# Editing a minibinder against a Flavobacteriales four-helix bundle protein

Target sequence: MIISVKLAPETLFLVHKVLLDEIQTKPADTRAKKALKSILIELFNVFVKKCISYGNSPNGRSRTVNLKYYQADKLCDILCSLLQSASFGMNEYNKLDMLKNELHQKLL

Starting binder, 80 residues: MKEKKAEKVFLRLASKNKEELKSLLKEVEKPLEKIEEIIKNEEEQEEDKEEFAKQLILMAEVFEEYAKFLKELLEELENE

Backbone model:
């Protein structure tokens, strides 16, 4: 099952930043944690490709990101946790919160 | 201390060897160089396009952090 979201450039790059930080702060020193981190890396690679593609032709248009159900679920969890604890500017918070809510609805 | 294990797992799960990481770094550096030149030129202009400039600055920060991460991974592989 594929979950699709259409992301404005700022949101696309904010997610890239969030996921890279998550990869660097979550150790994977057990077999179970390595399995969970592999999902995170797959999710990150989706955003890497989209961001590089946008960066080569930055035209201001939104990009569709297609996620497997478990990737969308992981992203939603990350955003939920981050929005409760991290300090963002109002604009960035709203964009990530809108994405989190969209993901939550589509995962029902 | 445990960062070396996490880095090795990341490299395997990213499915990248040294040559693939170097290629990916070049792919990131190309748009980054273009974006930085645009930002430099816009800093010399009037403030009419502040939202676009803010987006370009975010893009540059994101690509710079990723390139730094890739360079650190490459350095670790070369020291093994």
């Amino acid at each position: 099952m594929i979950i699709s979201v259409k992301l404005a450039p700022e949101t696309l790059f904010l997610v890239h930043k969030v996921l890279l930080d998550e990869i660097q702060t979550k150790p994977a020193d057990t077999r179970a944690k390595k399995a969970l981190k592999s999902i995170l890396i797959e999710l990150f690679n989706v955003f890497v490709k989209k961001c590089i593609s946008y960066g080569n032709s930055p035209n201001g248009r939104s990009r569709t990101v297609n996620l497997k159900y478990y990737q969308a679920d992981k992203l939603c969890d990350i955003l939920c946790s981050l929005l409760q604890s991290a300090s963002f500017g109002m604009n960035e918070y709203n964009k990530l919160d809108m994405l989190k809510n969209e993901l939550h609805q589509k995962l029902l | 201390m445990k960062e070396k294990k996490a880095e090795k797992v990341f490299l395997r799960l990213a499915s990248k060897n040294k040559e693939e990481l170097k290629s990916l770094l070049k792919e990131v550096e190309k748009p980054l160089e273009k974006i930085e030149e645009i930002i430099k030129n816009e800093e010399e202009q009037e403030e009419d396009k502040e939202e676009f400039a803010k987006q370009l600055i975010l893009m540059a920060e994101v690509f710079e952090e990723y390139a730094k991460f890739l360079k650190e991974l490459l350095e670790e592989l070369e020291n093994e």

The starting binder lies against a helical, largely hydrophobic surface that includes target Phe13, Leu20, Phe44, Val48 and Ile52. Its third helix supplies most of the contact, helped by Val28 and Pro31 on its second. All structures and outcomes here are model predictions, and none has been measured. Each trial edits the best binder so far, called the current lead, and is compared with it.

## Trial 1

Leu58→Ser + Tyr66→His ranks about level with the start, which remains the current lead. On helix 3, the small serine gives up leucine's contacts with target Glu10, Phe13 and Leu14. Histidine keeps tyrosine's partners, target His16, Leu20, Phe44 and Val48. New contacts from binder Pro31 and Ile38 may offset the loss.

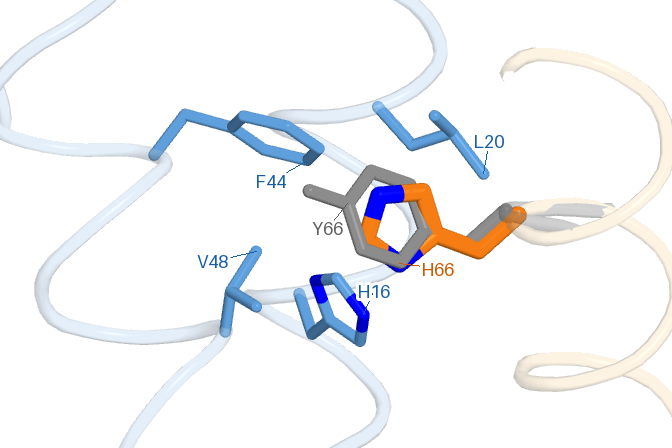
Tyr66→His beside target His16, Leu20, Phe44 and Val48, with the old side chain gray, the new one orange and target residues blue. In every panel, a dashed line is a polar contact in that particular model; the description keeps to bonds found in a majority of the models.

## Trial 2

Glu65→Gln leaves predicted binding essentially unchanged and is not kept. Both the acid and the amide only graze target Lys17 and Leu20, so this charge seems to matter little.

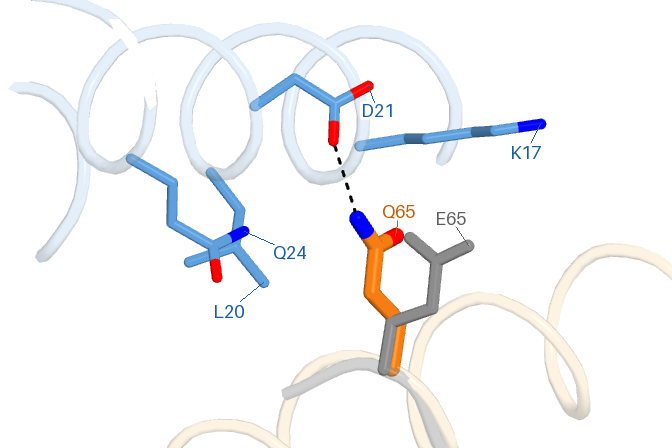
Glu65→Gln near target Lys17, Leu20, Asp21 and Gln24.

## Trial 3

Lys5→Arg + Gln55→Leu is predicted to bind better and becomes the current lead. Position 5, in the N-terminal loop, has no lasting target contact with either residue. On helix 3, leucine rests against target Pro9 and Glu10, which glutamine did not engage. This added nonpolar packing is the likelier cause, though neither edit is tested alone.

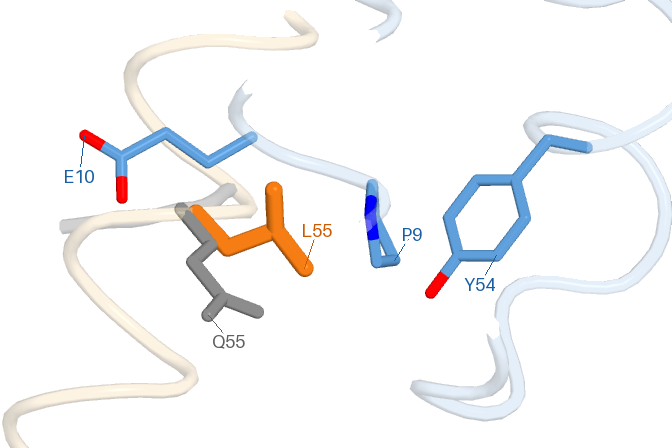
Gln55→Leu with target Pro9, Glu10 and Tyr54.

## Trial 4

Glu7→Ala + Phe63→Val ranks lower and is discarded. Position 7 on helix 1 shows no consistent contact before or after. Phe63 spans target Phe13, Cys51, Ile52 and Gly55, whereas the shorter valine only brushes Phe13. Leaving that hydrophobic patch uncovered probably accounts for the decline.

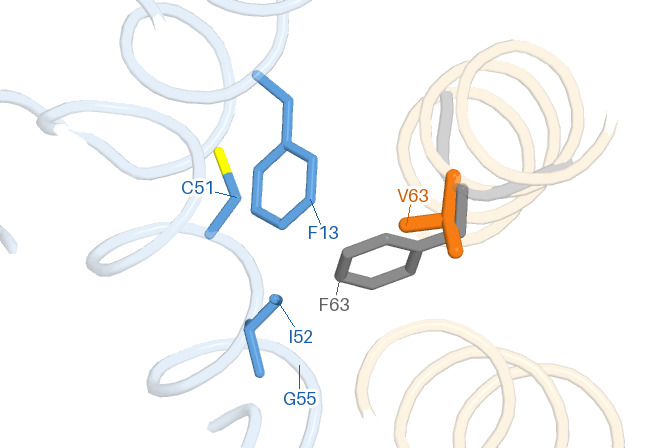
Phe63→Val with target Phe13, Cys51, Ile52 and Gly55.

## Trial 5

Glu7→Lys + Ala14→Met makes no clear difference to the ranking, so the current lead stands. Neither new helix 1 side chain settles on the target. Methionine, despite its length, loses alanine's faint contact with target Ile41.

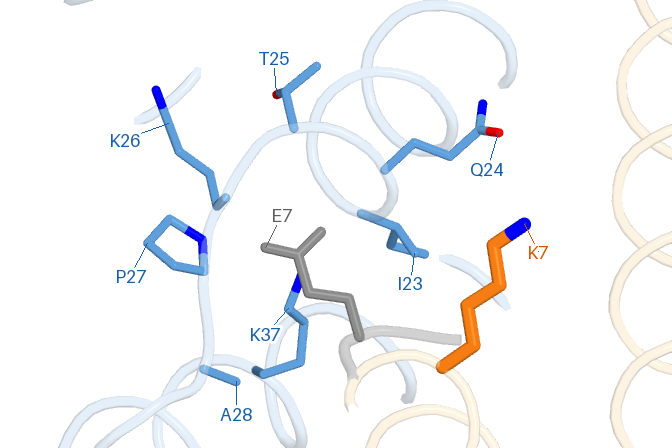
Glu7→Lys near target residues Ile23 through Ala28 and Lys37.

## Trial 6

Leu11→Phe + Glu61→Arg is predicted to bind about as well as the current lead and is set aside. Position 11 stays off the target, so the new ring has nothing there to pack against. Arg61 loses glutamate's marginal contact with target Lys17, at no evident cost.

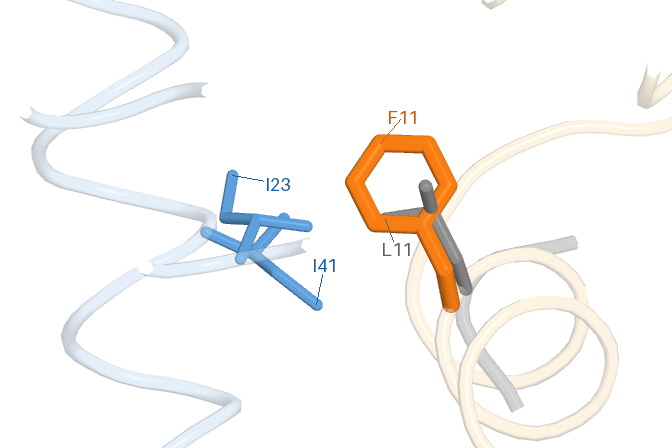
Leu11→Phe with target Ile23 and Ile41.

## Trial 7

Phe10→Gln has little effect on predicted binding and is not adopted. The helix 1 phenylalanine lies against target Ala28, Lys37 and Ile41, and glutamine holds none of them. The contacts do not explain why this loss is tolerated.

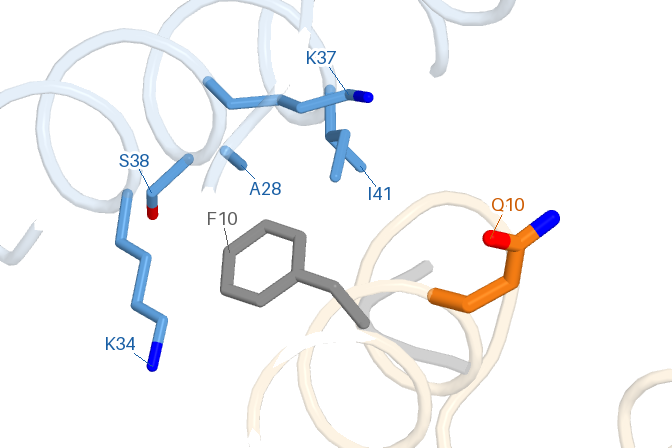
Phe10→Gln with target Ala28, Lys34, Lys37, Ser38 and Ile41.

## Trial 8

Val28→Gly + Phe63→Tyr + Phe69→Leu ranks far lower and is rejected. The model cannot place this variant reliably, so only the old contacts are informative. Glycine removes the side chain that meets target Ile52, tyrosine brings a hydroxyl to the nonpolar patch under Phe63, and leucine replaces the ring against target Leu20 and Gln24. Any of these could be responsible.

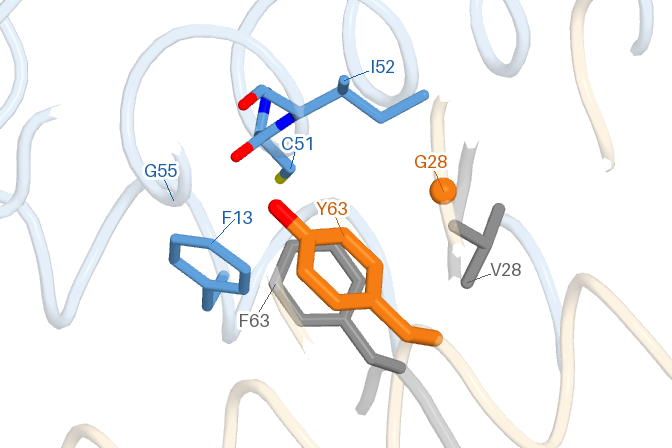
Phe63→Tyr and Val28→Gly with target Phe13, Cys51, Ile52 and Gly55.

## Trial 9

Glu33→Arg + Glu42→Leu is predicted to improve binding, and both edits are carried forward. Neither helix 2 position engages the target before or after, although binder Pro31 gains contact with target Asn56. An indirect effect on the helix is possible, but the contacts offer no clear explanation.

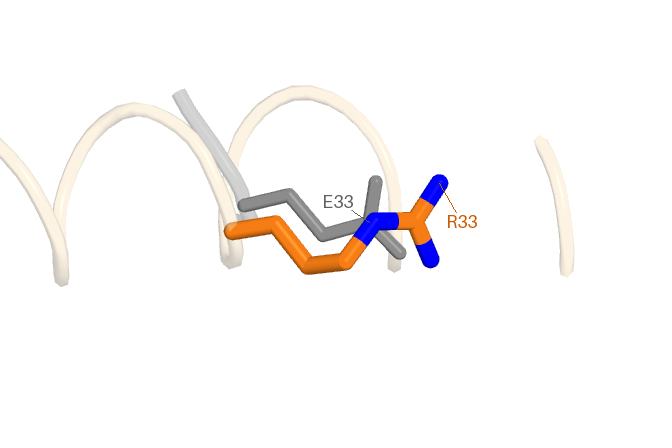
Glu33→Arg, with no target residue close enough to be drawn.

## Trial 10

With Val9→Glu, predicted binding is stronger, and the variant becomes the current lead. Valine had no stable partner on the target. Glutamate reaches from helix 1 to target Pro27 and Ala28, hydrogen-bonds to the Ala28 backbone and forms a salt bridge with target Lys37, which binder Glu7 gives up. A carboxylate appears well suited here because it can satisfy both a backbone amide and a nearby positive charge.

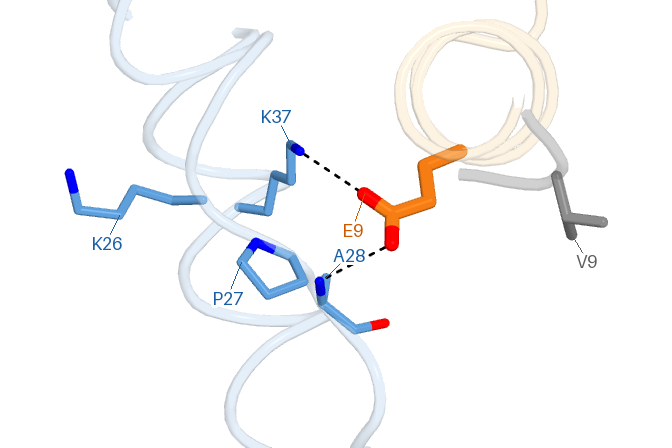
Val9→Glu with target Lys26, Pro27, Ala28 and Lys37.

## Trial 11

Arg12→Asp + Leu55→His + Glu65→Trp is predicted to bind far worse and is dropped. No dependable complex emerges. The edits remove like-charge pairings with target Lys34 (position 12) and Asp21 (position 65), but also replace the leucine on target Pro9 and Glu10. Lost packing or tryptophan's bulk could be the cause.

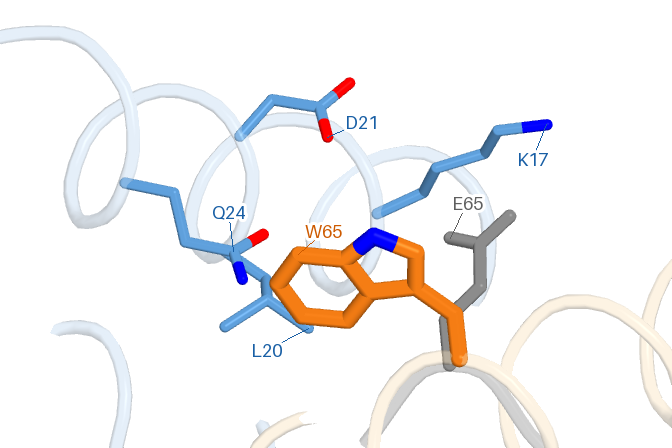
Glu65→Trp, laid onto the earlier design's pose, near target Lys17, Leu20, Asp21 and Gln24.

## Trial 12

Glu47→Leu + Glu65→Ser + Tyr66→Asn is predicted to impair binding and is not retained. Loop position 47 remains away from the target, and Ser65 only skims target Leu20. Asn66 hydrogen-bonds to target His16 and still meets Leu20 and Phe44, but no longer reaches Val48. A hydrogen bond may be poor compensation for losing the ring.

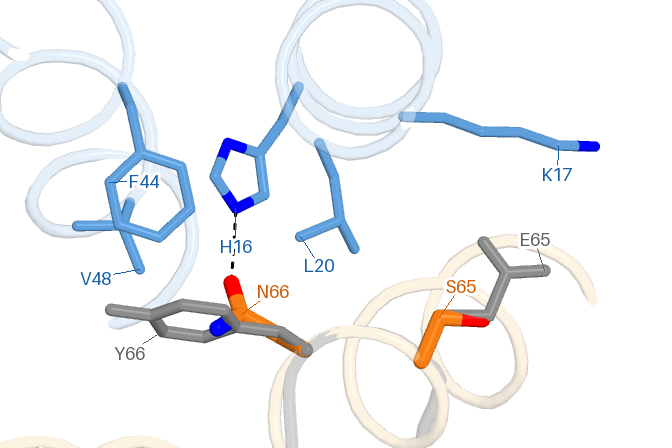
Tyr66→Asn and Glu65→Ser with target His16, Lys17, Leu20, Phe44 and Val48.

## Trial 13

Arg12→Glu + Leu58→Phe ranks higher and takes over as the current lead. On helix 1, a like-charge approach to target Lys34 becomes a salt bridge. Phe58 keeps target Phe13 and Leu14 and exchanges Glu10 for Lys17, while binder Glu61 loses its salt bridge to that lysine. Either edit may help, although the tolerated serine in trial 1 suggests that packing at 58 is not essential.

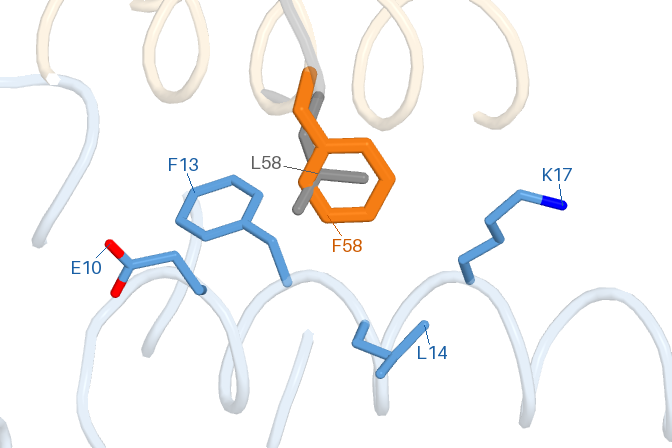
Leu58→Phe with target Glu10, Phe13, Leu14 and Lys17.

## Trial 14

Ala6→Phe + Val62→Asn gives weaker predicted binding, leaving the current lead in place. Phe6 loses alanine's contact with target Gln24, and the polar Asn62 keeps target Phe13 but not His16. Binder Glu9 also lets go of target Pro27, Ala28 and Lys37, suggesting that the bulkier residue shifts helix 1.

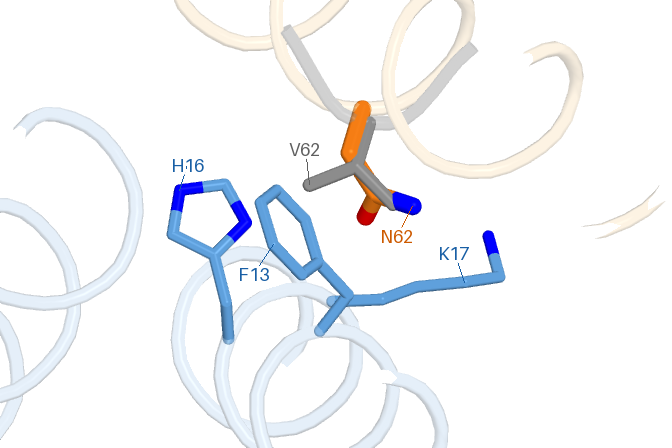
Val62→Asn with target Phe13, His16 and Lys17.

## Trial 15

Met59→Arg + Phe63→His ranks far below the current lead and is discarded. The binder's placement becomes uncertain. Both original residues pack against target Phe13, with Met59 also reaching Tyr54, so charged or polar replacements probably disrupt a shared hydrophobic center.

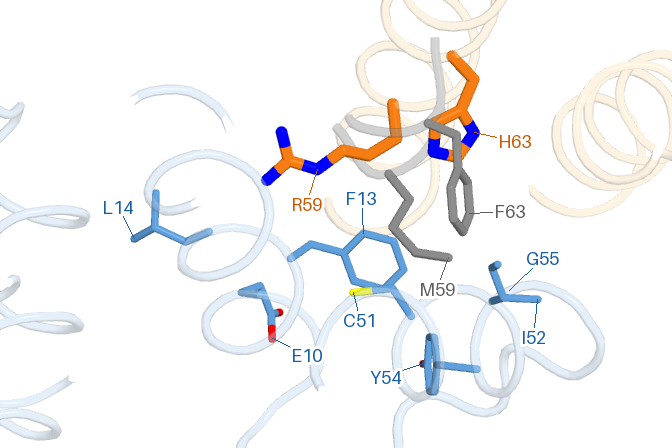
Met59→Arg and Phe63→His, laid onto the earlier design's pose, with target Phe13, Cys51, Ile52 and Tyr54.

## Trial 16

For Arg5→Gln + Met59→His, predicted binding is much weaker, and the pair is rejected. Again no trustworthy arrangement is found. In the current lead, Arg5 hydrogen-bonds to the backbone of target Gln24 and lies against Pro27, so its replacement may matter. So may a polar ring against target Phe13 and Tyr54.

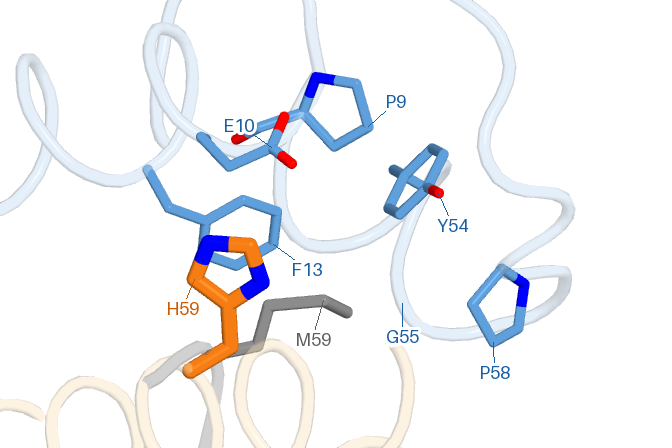
Met59→His, laid onto the earlier design's pose, near target Phe13, Tyr54 and Gly55.

## Trial 17

Glu19→Lys ranks about the same and is not carried forward. This helix 2 position has no persistent target contact with either charge, consistent with the neutral result.

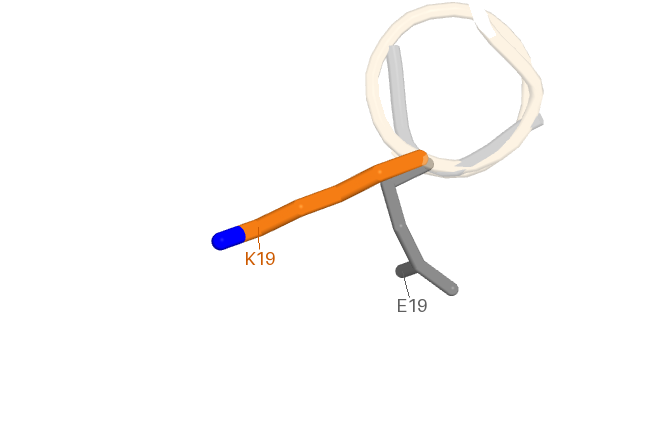
Glu19→Lys, with no target residue near enough to be shown.

## Trial 18

Glu3→Tyr + Ala14→Thr + Met59→Ile is predicted to bind better and becomes the current lead. Previously unengaged, loop position 3 now lies along target Gln24 through Pro27, with a backbone-to-backbone hydrogen bond to Gln24 and another hydrogen bond to Lys37. Thr14 sits more firmly on target Ile41, and Ile59 preserves nonpolar contact with target Phe13 and Tyr54. Binder Glu12 loses its salt bridge. Tyrosine makes the most visible addition, but its contribution is not isolated.

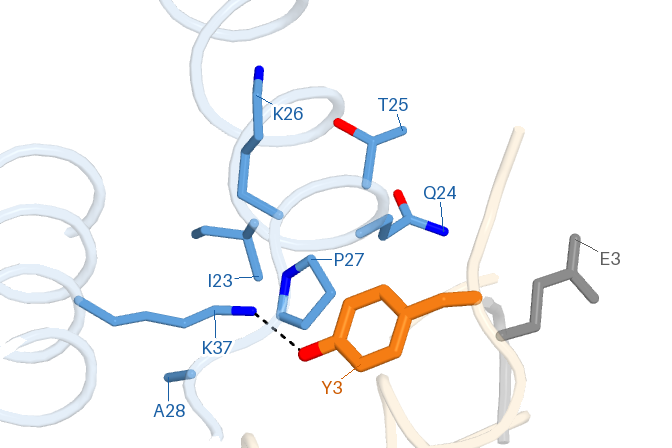
Glu3→Tyr, with the old binder laid onto the new pose, beside target Gln24 through Pro27 and Lys37.

## Trial 19

Glu65→Asp + Tyr66→His leaves the ranking roughly unchanged and is not kept. Asp65 avoids the like-charge approach to target Asp21 and only grazes Leu20. His66 loses target Leu20 but keeps His16, Phe44 and Val48 and adds a hydrogen bond to His16. As in trial 1, a smaller ring seems adequate.

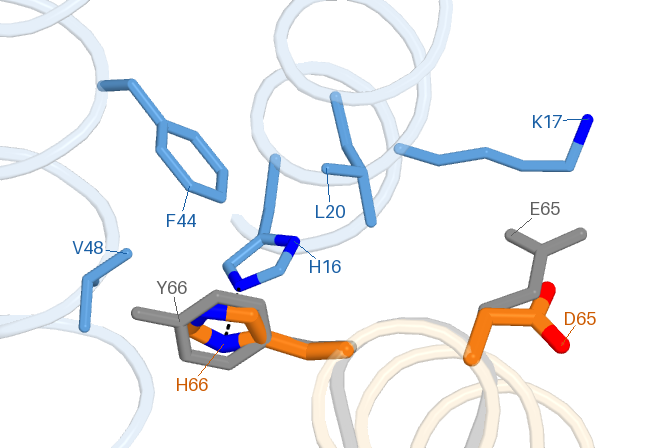
Tyr66→His and Glu65→Asp with target His16, Lys17, Leu20, Phe44 and Val48.

## The final design

The best design comes from trial 18 and also carries the edits of trials 3, 9, 10 and 13. It ranks far higher than the start, and its interface is predicted with confidence.

Final sequence: MKYKRAEKEFLELTSKNKEELKSLLKEVEKPLRKIEEIIKNLEEQEEDKEEFAKLLIFIAEVFEEYAKFLKELLEELENE

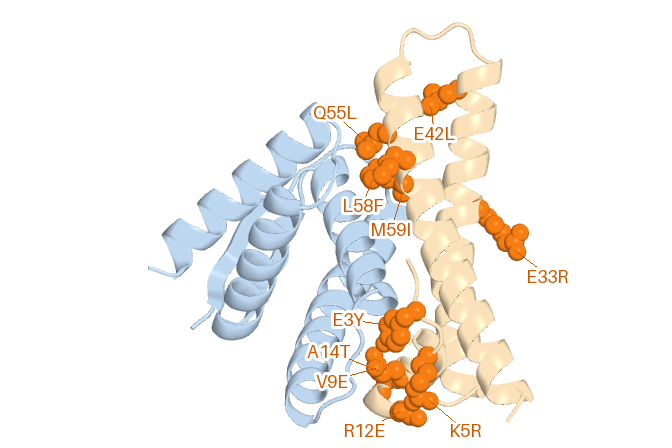
The final complex, with the target pale blue, the binder pale orange and side chains that differ from the start as orange spheres.

## What the target wants

The predictions favor a hydrophobic helix 3 face around target Phe13: phenylalanine at binder position 63, methionine or isoleucine at 59, valine at 62 and leucine at 55. Position 66 suits a ring, tyrosine or histidine, that reaches target Phe44 and Val48. Binder Val28, Phe58 and Phe69 extend this packing.

Near the target's Lys26–Ala28 loop and Lys37, the predictions favor hydrogen bonding and complementary charge. Glutamate at binder position 9 is the only improvement traced to a single edit. Tyrosine at 3, glutamate at 12 and threonine at 14 each belong to higher-ranking combinations.

The changes to avoid are polar residues at 55, 59, 62 or 63, a smaller side chain at 63, asparagine at 66 and bulk at 6. Each appears in a lower-ranking variant, though always alongside other edits.